# Reading an antibody interface with the GdpP GGDEF domain

The starting design is an antibody Fv whose loops gather around the end of a helix in the GGDEF domain of GdpP, a cyclic-di-AMP phosphodiesterase from Geobacillus thermodenitrificans.

Target: ERLVLAIIFLDNYDEITQGMDDQAKSQMNSLVTSVLNRWANDYGIFLKRTSSDRFIAVLNEHILTQLEKSKFSILDEVREQTAKHQAQITLSIGIGAGVSSLPELGTLAQSSLDLALGRGGDQVAIKQG

Starting design: VH: QVQLQESGPGLVKPSETLSLTCTVSGFSVSKANWHWVRQAPGKGLEWLGVILKNRKTIYNTPFTSRLTISVDTSKNQFSLKLSSVTAADTAVYYCARIDDSILDHWGQGTLVTVSS VL: EIVLTQSPDFQSVTPKEKVTITCRASQSVGDYLHWYQQKPDQSPKLLIKHATTLQSGIPSRFSGSGSGTDFTLTINSLEAEDAATYYCQQFYDLPLTFGQGTKLEIK

Predicted starting complex, target first:
């Protein structure tokens, strides 16, 4: 099975956390990470936070099909969970698929993220190689 | 109430750099992705590029070697520089905000003429 | 690059008539197709978003239809103030592109 690479970006992380003290930031970080880790575990996705506003996810084409059928409900889940803490965070996800080269997957995922962000964020874009 | 306004010299000499600034009011420049679009006199609209919230820039292919878009958060502005201009770069230049793939807020536009 | 081809380039029309403008994409753009009106010396104004959704404040005589590659803007009963140039725009993929424009004049 071919790998699929996703880059997950927190659209408004800097804006939301700018006015927070360190404890509030830590609580927000823990909340977002917890929601994404639960989602990743439920689907069998490898997830790693790579910076304050970014995660990388590794999955396969079968899992991608499942995410497409659910219309990427993780975007709604993060928005709803963070809104309960008066800090509505939205996600943009860029997905690269359809090639066996890891560097090419990375290029496709980044290009897809650029498109999702360019369109205004709060959405997923997918490019097949 | 989000407002965008372009400013800069209306006349630029050939081979020099065209430099424009878009001042954003009623909204933080750091919270959105910002686009530049131009329109030569009597012609259609041409997308130039965007600066993303993550500060990456994406330029339309004909402009990749000449175009620079940047953000100044302290002044709540973003800017365009287009180097090595010719008469073909004479146009009205618009700054714009995008939402959900739609250019929903536009500046009023500023004419830049490239002439000796 | 996705090319948007509008038809017609120019049309001279009588008030109260129905006007149809088409936009054809070189590949599917789903519903990432939007329509703008531009009057002389003004910036473009959004009319229709996502192929069919009328923007708030736009008169109901404007409507949009289509999906994928073939899209239509309709003005059901043309008024004098509708004299303008109309553009379609896609952002299904980079780069963002516009159609070449359709200029409407009133007879």
């Amino acid at each position: 099975e071919r790998l699929v690479l996703a880059i997950i970006f927190l659209d408004n992380y800097d804006e939301i956390t700018q006015g927070m003290d360190d404890q509030a930031k830590s609580q927000m970080n823990s909340l977002v990470t917890s929601v994404l880790n639960r989602w990743a575990n439920d689907y069998g996705i490898f997830l790693k936070r790579t910076s304050s506003d970014r995660f990388i996810a590794v999955l396969n084409e079968h899992i991608l099909t499942q995410l497409e059928k659910s219309k990427f409900s993780i975007l709604d889940e993060v928005r709803e969970q963070t809104a309960k803490h008066q800090a509505q965070i939205t996600l943009s996800i860029g997905i690269g698929a359809g090639v066996s080269s890891l560097p090419e997957l990375g290029t496709l995922a980044q290009s897809s993220l650029d498109l999702a962000l360019g369109r205004g964020g709060d959405q997923v874009a997918i490019k097949q190689g | 109430q989000v407002q965008l306004q372009e400013s800069g010299p209306g006349l630029v000499k050939p081979s020099e750099t065209l430099s424009l600034t878009c001042t954003v009011s009623g909204f933080s420049v750091s919270k959105a992705n910002w686009h530049w679009v131009r329109q030569a006199p009597g012609k259609g609209l041409e997308w130039l590029g965007v600066i993303l919230k993550n500060r990456k820039t994406i330029y339309n292919t004909p402009f990749t070697s000449r175009l620079t878009i940047s953000v100044d958060t302290s002044k709540n502005q973003f800017s365009l520089k287009l180097s090595s201009v010719t008469a073909a770069d004479t146009a009205v230049y618009y700054c714009a905000r995008i939402d959900d793939s739609i250019l929903d807020h536009w500046g009023q536009g500023t004419l830049v003429t490239v002439s000796s | 690059e996705i090319v948007l081809t509008q038809s017609p380039d120019f049309q001279s029309v009588t008030p109260k008539e129905k006007v149809t403008i088409t936009c054809r994409a070189s590949q599917s753009v789903g519903d990432y197709l939007h329509w703008y009106q531009q009057k002389p010396d003004q910036s473009p104004k959004l009319l229709i978003k996502h192929a069919t959704t009328l923007q708030s404040g736009i008169p109901s005589r404007f409507s949009g239809s289509g999906s994928g590659t073939d899209f239509t803007l309709t003005i059901n009963s043309l008024e004098a103030e509708d004299a303008a140039t109309y553009y379609c725009q896609q952002f299904y993929d980079l780069p963002l592109t516009f159609g070449q424009g359709t200029k409407l004049e009133i007879k």

Numbering runs sequentially along each chain. Both antibody chains converge on target R119. The heavy chain also reaches target E15, D114 and L117, and the light chain reaches target L115 and K127. All structures and binding effects here are computed, not measured in a laboratory.

## Trial 1

Heavy-chain N33 and D100 hydrogen-bond to the target backbone, heavy-chain H35 grazes target G118, and light-chain F91 covers target L115, G118 and R119. Is heavy-chain N33M/H35K/D100H with light-chain F91A predicted to bind less well than the start? Yes, far less well.

The alanine hardly reaches the target, and both heavy-chain bonds vanish. Either loss could contribute.

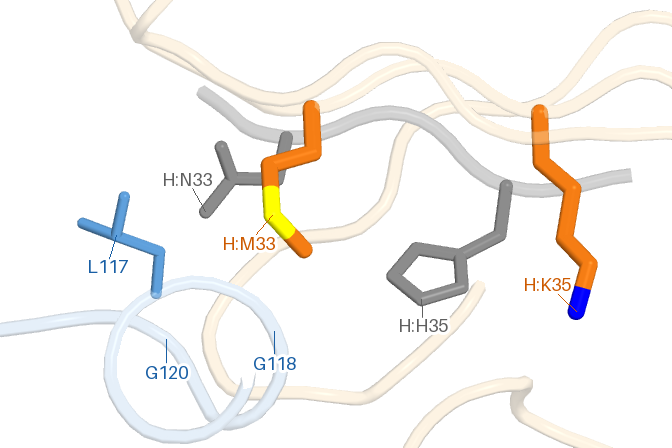
Heavy-chain N33M/H35K near target L117, G118 and G120, with old side chains gray, new ones orange and target residues blue. Each close-up shows one of several predicted models, with close polar atoms joined by dashes; the text follows the consensus of the predictions, so the two can differ.

## Trial 2

Heavy-chain S28 has no steady contact, heavy-chain D99 grazes target R119, and light-chain F91 covers the helix end. Does heavy-chain S28P/D99Y with light-chain F91W strengthen the modelled hold? No, it weakens.

Tryptophan keeps phenylalanine's contacts, but light-chain Y32 loses its hydrogen bond to target R119. The larger ring may disturb its neighbors.

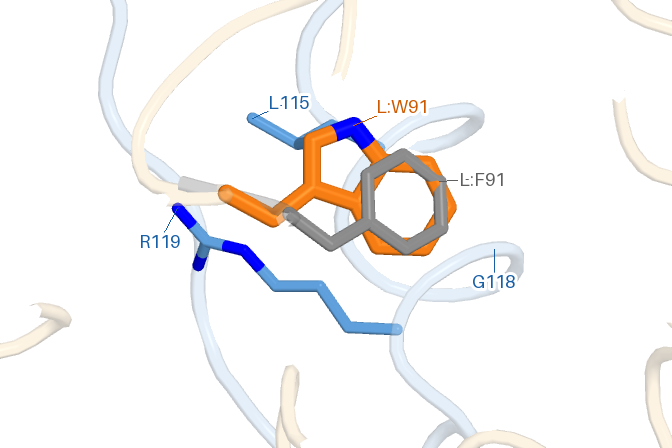
Light-chain F91W near target L115, G118 and R119.

## Trial 3

Heavy-chain K31 rests on target E15, heavy-chain K56 salt-bridges target D114, and heavy-chain I98 lies against target R119. Does heavy-chain K31R/K56A/I98Q hurt predicted binding? Yes, badly.

Arginine keeps the contact with target E15, alanine loses the bridge, and glutamine trades packing for a bond to target G118's backbone. The last two are plausible causes.

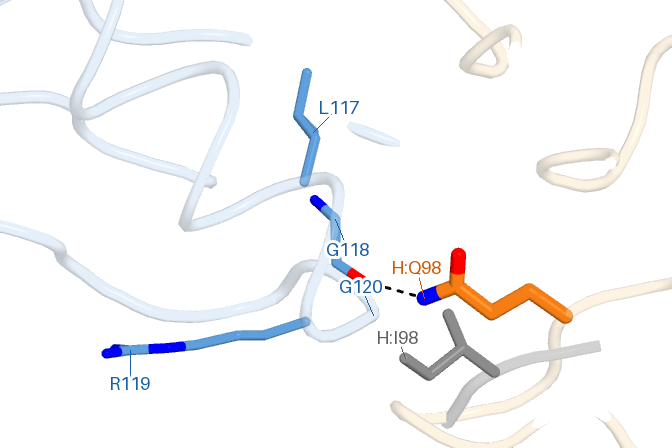
Heavy-chain I98Q near target L117 through G120.

## Trial 4

Heavy-chain S30 skims target E15, while light-chain Y32 packs against and hydrogen-bonds to target R119. What is the expected affinity change for heavy-chain S30N with light-chain Y32Q? A decrease.

Glutamine keeps the bond but loses the packing, suggesting that a ring against the arginine matters.

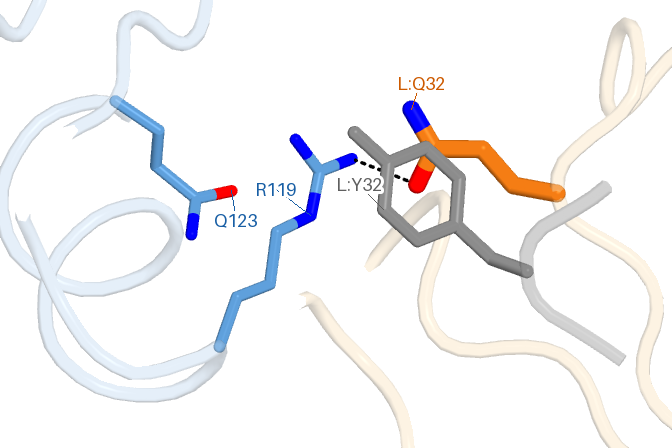
Light-chain Y32Q near target R119 and Q123.

## Trial 5

Heavy-chain K31, N33 and S101 contact target E15, L117 and R119, respectively. With heavy-chain K31N/N33L/S101D, does predicted binding drop? No, it holds about steady, and the swaps are not kept.

Aspartate preserves serine's contacts. Leucine settles against target G120, perhaps offsetting its lost hydrogen bond.

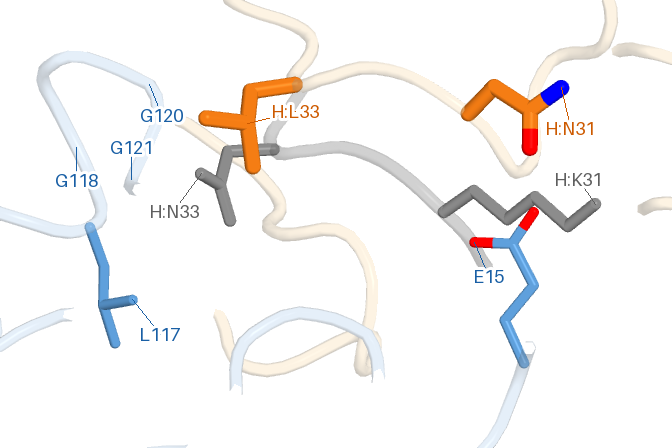
Heavy-chain K31N/N33L near target E15, L117 and G120.

## Trial 6

Heavy-chain I98 presses on target R119, and heavy-chain D100 bonds to it backbone to backbone. Is heavy-chain I98Q/D100S predicted to bind less well than the best design so far? Yes, far less well.

Glutamine again bonds to target G118 while contacts with target R119 loosen. Two large setbacks now share this swap, making it a suspect.

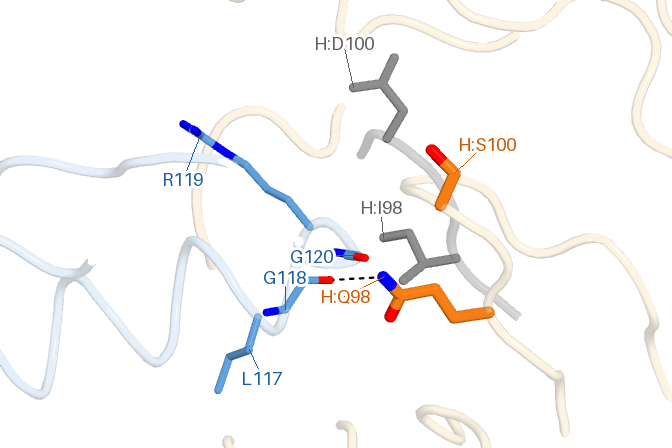
Heavy-chain I98Q/D100S near target L117 through G120.

## Trial 7

Heavy-chain D100 bonds to target R119, light-chain L94 leans on target L115, and light-chain L96 has no lasting contact. Does heavy-chain D100S with light-chain L94F/L96V strengthen the modelled hold? Yes, and all three swaps carry forward.

Serine keeps the backbone bond, and heavy-chain N33 gains one to target G118. Phenylalanine's broader hydrophobic face may suit target L115, though its effect is not isolated.

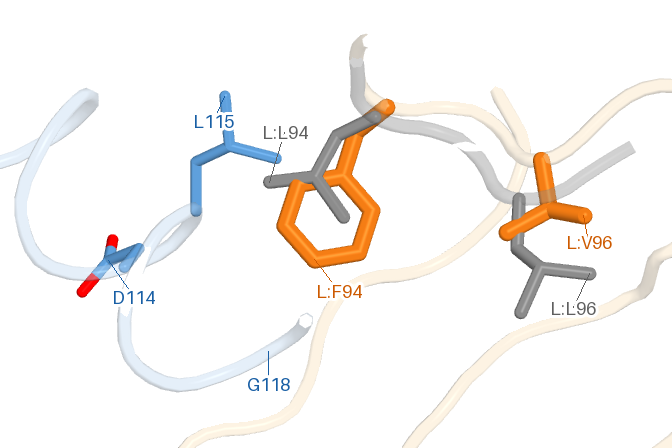
Light-chain L94F/L96V near target D114, L115 and G118.

## Trial 8

Heavy-chain I98 now only brushes target G118, and light-chain Y92 bonds to target R119 through its own backbone. Does heavy-chain I98T with light-chain Y92H hurt predicted binding? No, it is essentially unchanged, and the pair is not adopted.

Threonine makes only faint contact. Histidine keeps the backbone bond, which probably needs no particular side chain.

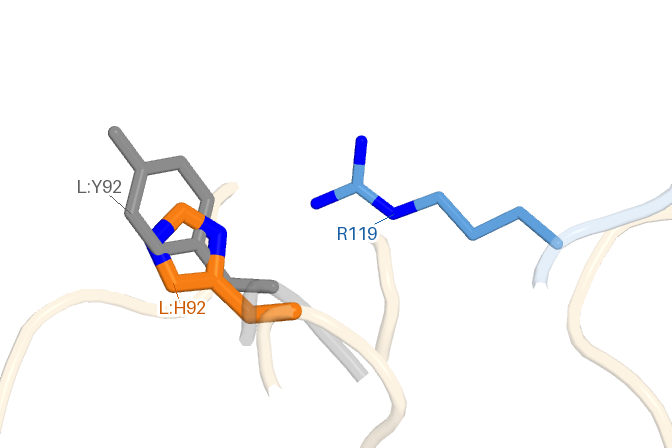
Light-chain Y92H near target R119.

## Trial 9

Heavy-chain L52 skims target D114, L117 and G118, while light-chain Y32 and Y92 bond to target R119. What is the expected affinity change for heavy-chain L52W with light-chain Y32Q/Y92E? A large decrease.

Tryptophan adds packing and glutamate salt-bridges target R119, but glutamine loses tyrosine's hydrogen bond. The missing ring or the added bulk may outweigh the gains.

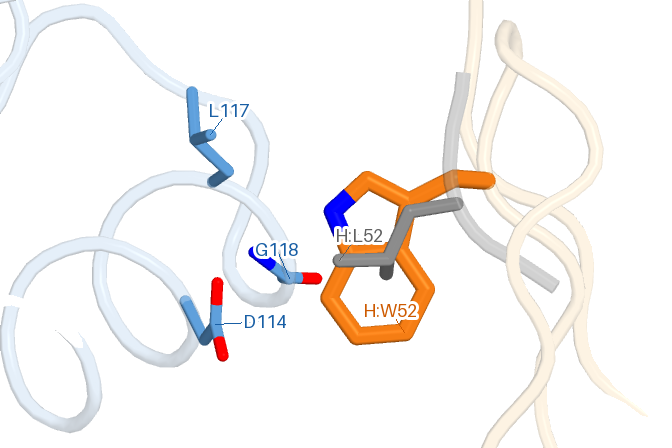
Heavy-chain L52W near target D114, L117 and G118.

## Trial 10

Heavy-chain I98 brushes target G118, heavy-chain S100 and light-chain Y92 bond to target R119, and light-chain V96 lacks steady contact. With heavy-chain I98T/S100D and light-chain Y92H/V96L, does predicted binding drop? No, it climbs slightly, and all four carry forward.

Two swaps restore starting residues. Aspartate only grazes target R119 here, and the contacts do not explain the gain.

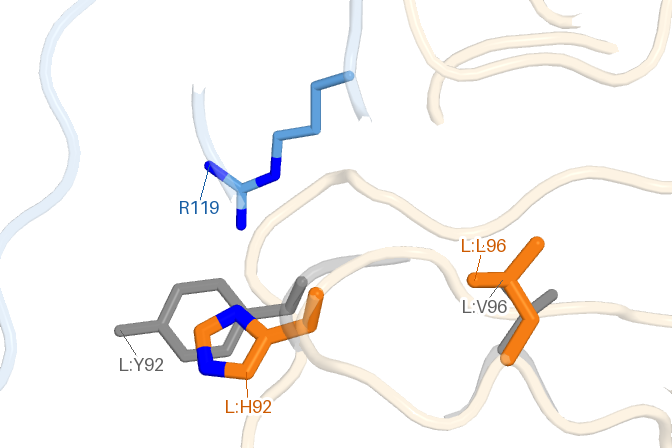
Light-chain Y92H/V96L with target R119.

## Trial 11

Heavy-chain K53 hardly reaches target D11, N12 and E15, while light-chain H92 bonds to target R119. Is heavy-chain K53R with light-chain H92F predicted to bind less well? No, slightly better, and both swaps stay.

Phenylalanine retains the backbone bond. Arginine, with its longer reach, salt-bridges target E15, a plausible source of the gain.

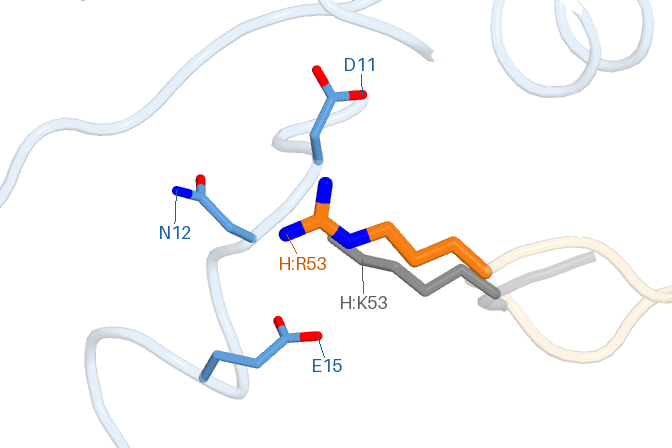
Heavy-chain K53R near target D11, N12 and E15.

## Trial 12

In this design, heavy-chain I58 rests on target D114, heavy-chain D100 bonds to target R119, and light-chain D93 salt-bridges target K127. Does heavy-chain I58K/D100S with light-chain D93Q strengthen the modelled hold? No, it gets much weaker.

Lysine gains a bridge to target D114, but the bridge to target K127 and light-chain Y32's hydrogen bond disappear. The new pairing apparently cannot compensate.

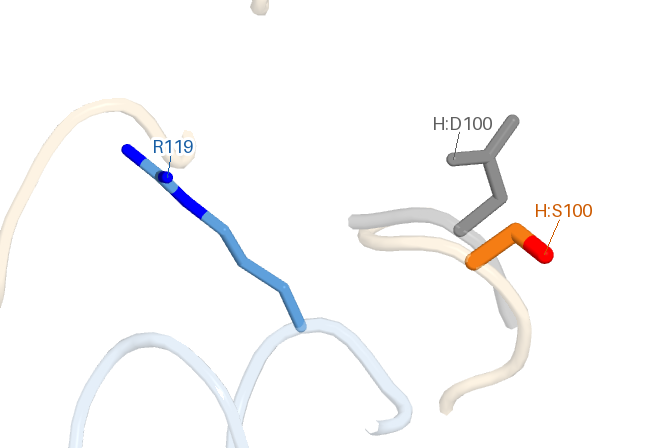
Heavy-chain D100S near target R119.

## Trial 13

Heavy-chain R53 and K56 salt-bridge target E15 and D114, respectively. Does heavy-chain R53N/K56A hurt predicted binding? Yes, it does.

Both neutral replacements make only glancing contact, suggesting that these acidic target residues favor long, positive partners.

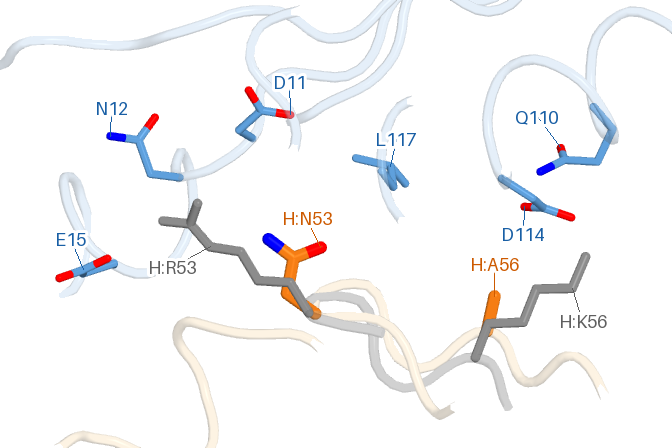
Heavy-chain R53N/K56A near target D11, E15, D114 and L117.

## Trial 14

Heavy-chain L52 now lies against target D114, and light-chain D93 pairs with target K127. What is the expected affinity change for heavy-chain L52T with light-chain D93E? A decrease.

Threonine loses the packing. Glutamate loses the bridge despite keeping the charge, so side-chain length probably matters too.

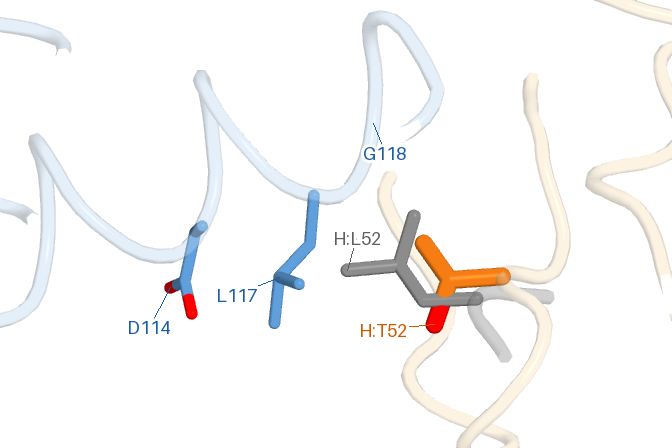
Heavy-chain L52T near target D114, L117 and G118.

## Trial 15

Heavy-chain R53 pairs with target E15, and light-chain F94 covers target L115. With heavy-chain R53H and light-chain F94H, does predicted binding drop? Yes, sharply.

The heavy-chain histidine gives up the bridge and rests on target L117. The light-chain histidine still meets target L115 but may be too polar for it.

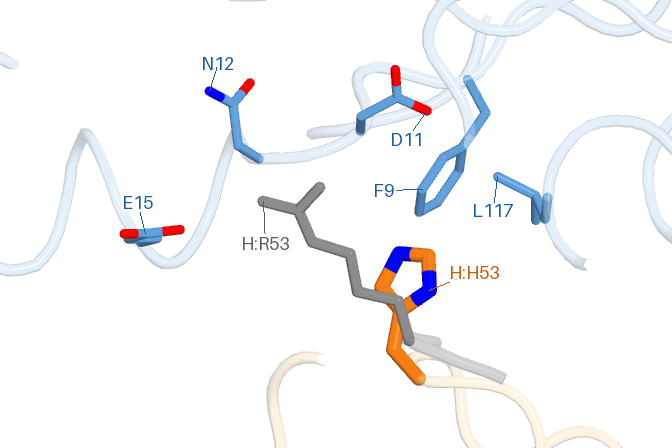
Heavy-chain R53H near target F9, D11, N12, E15 and L117.

## Trial 16

Heavy-chain D100 and light-chain F92 both bond to target R119 through their backbones. Is heavy-chain D100S with light-chain F92Y predicted to bind less well than the best design so far? No, about as well, and neither swap is kept.

Tyrosine keeps its bond while serine only grazes the target. Both positions seem to tolerate these alternatives.

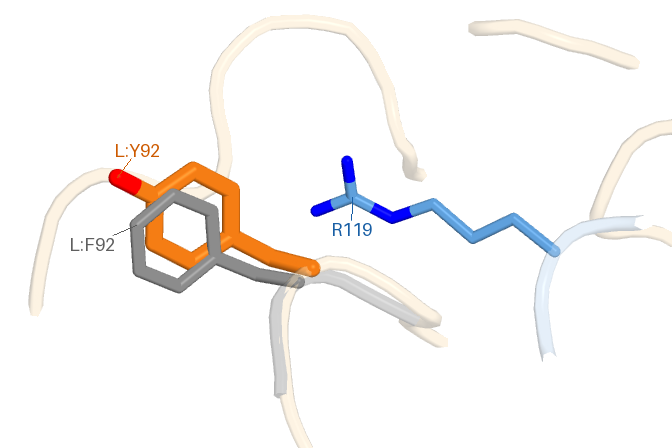
Light-chain F92Y near target R119.

## Trial 17

Heavy-chain S30 skims target E15, light-chain Y32 holds target R119, and light-chain D93 pairs with target K127. Does heavy-chain S30H with light-chain Y32D/D93S strengthen the modelled hold? No, it weakens.

Histidine settles on target E15 and aspartate salt-bridges target R119. These gains may not repay the lost ring packing and the lost bridge to target K127.

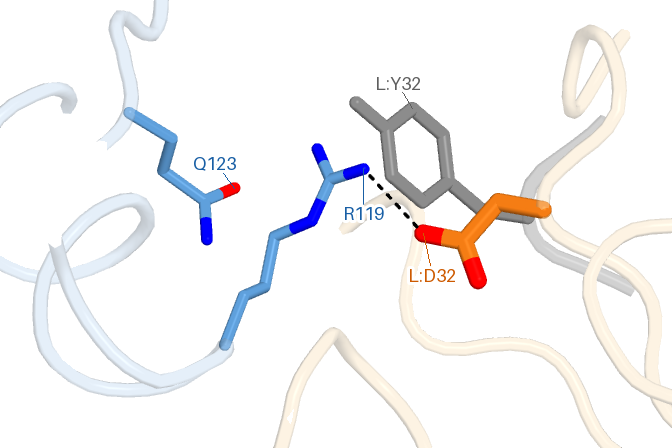
Light-chain Y32D near target R119 and Q123.

## What this target wants

The best design overall comes from trial 11. It carries heavy-chain K53R/I98T and light-chain Y92F/L94F, has a confidently modelled interface, and is predicted to bind far better than the start.

Final design: VH: QVQLQESGPGLVKPSETLSLTCTVSGFSVSKANWHWVRQAPGKGLEWLGVILRNRKTIYNTPFTSRLTISVDTSKNQFSLKLSSVTAADTAVYYCARTDDSILDHWGQGTLVTVSS VL: EIVLTQSPDFQSVTPKEKVTITCRASQSVGDYLHWYQQKPDQSPKLLIKHATTLQSGIPSRFSGSGSGTDFTLTINSLEAEDAATYYCQQFFDFPLTFGQGTKLEIK

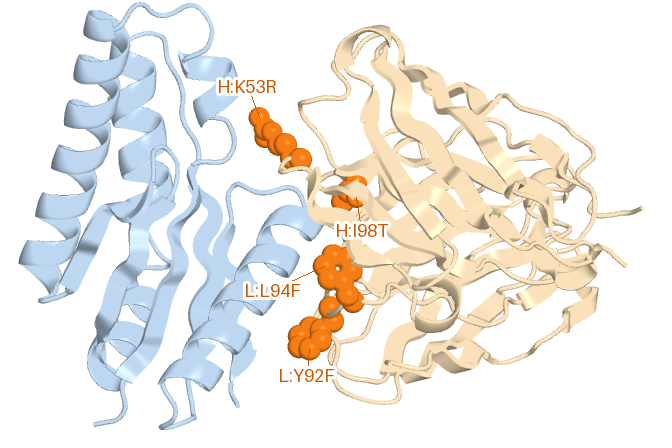
The final complex, with the target pale blue, the binder pale orange and side chains that differ from the start as orange spheres.

Because the swaps come in groups, lessons about single positions are inferences. The predictions favor enclosing target R119 with the rings of light-chain Y32 and F91, supported by backbone bonds from light-chain positions 91 and 92 and heavy-chain positions 100 and 101. Alongside, they favor hydrophobic light-chain F94 on target L115 and a mid-sized leucine at heavy-chain position 52. Around this core they favor complementary charges: heavy-chain R53 with target E15, heavy-chain K56 with target D114, and light-chain D93 with target K127.

There appears to be room for tyrosine, histidine or phenylalanine at light-chain position 92, and for isoleucine or threonine at heavy-chain position 98. The predictions disfavor designs that put glutamine at that heavy-chain position, resize light-chain F91, remove the ring of light-chain Y32, or give up an established salt bridge, even when new contacts appear elsewhere.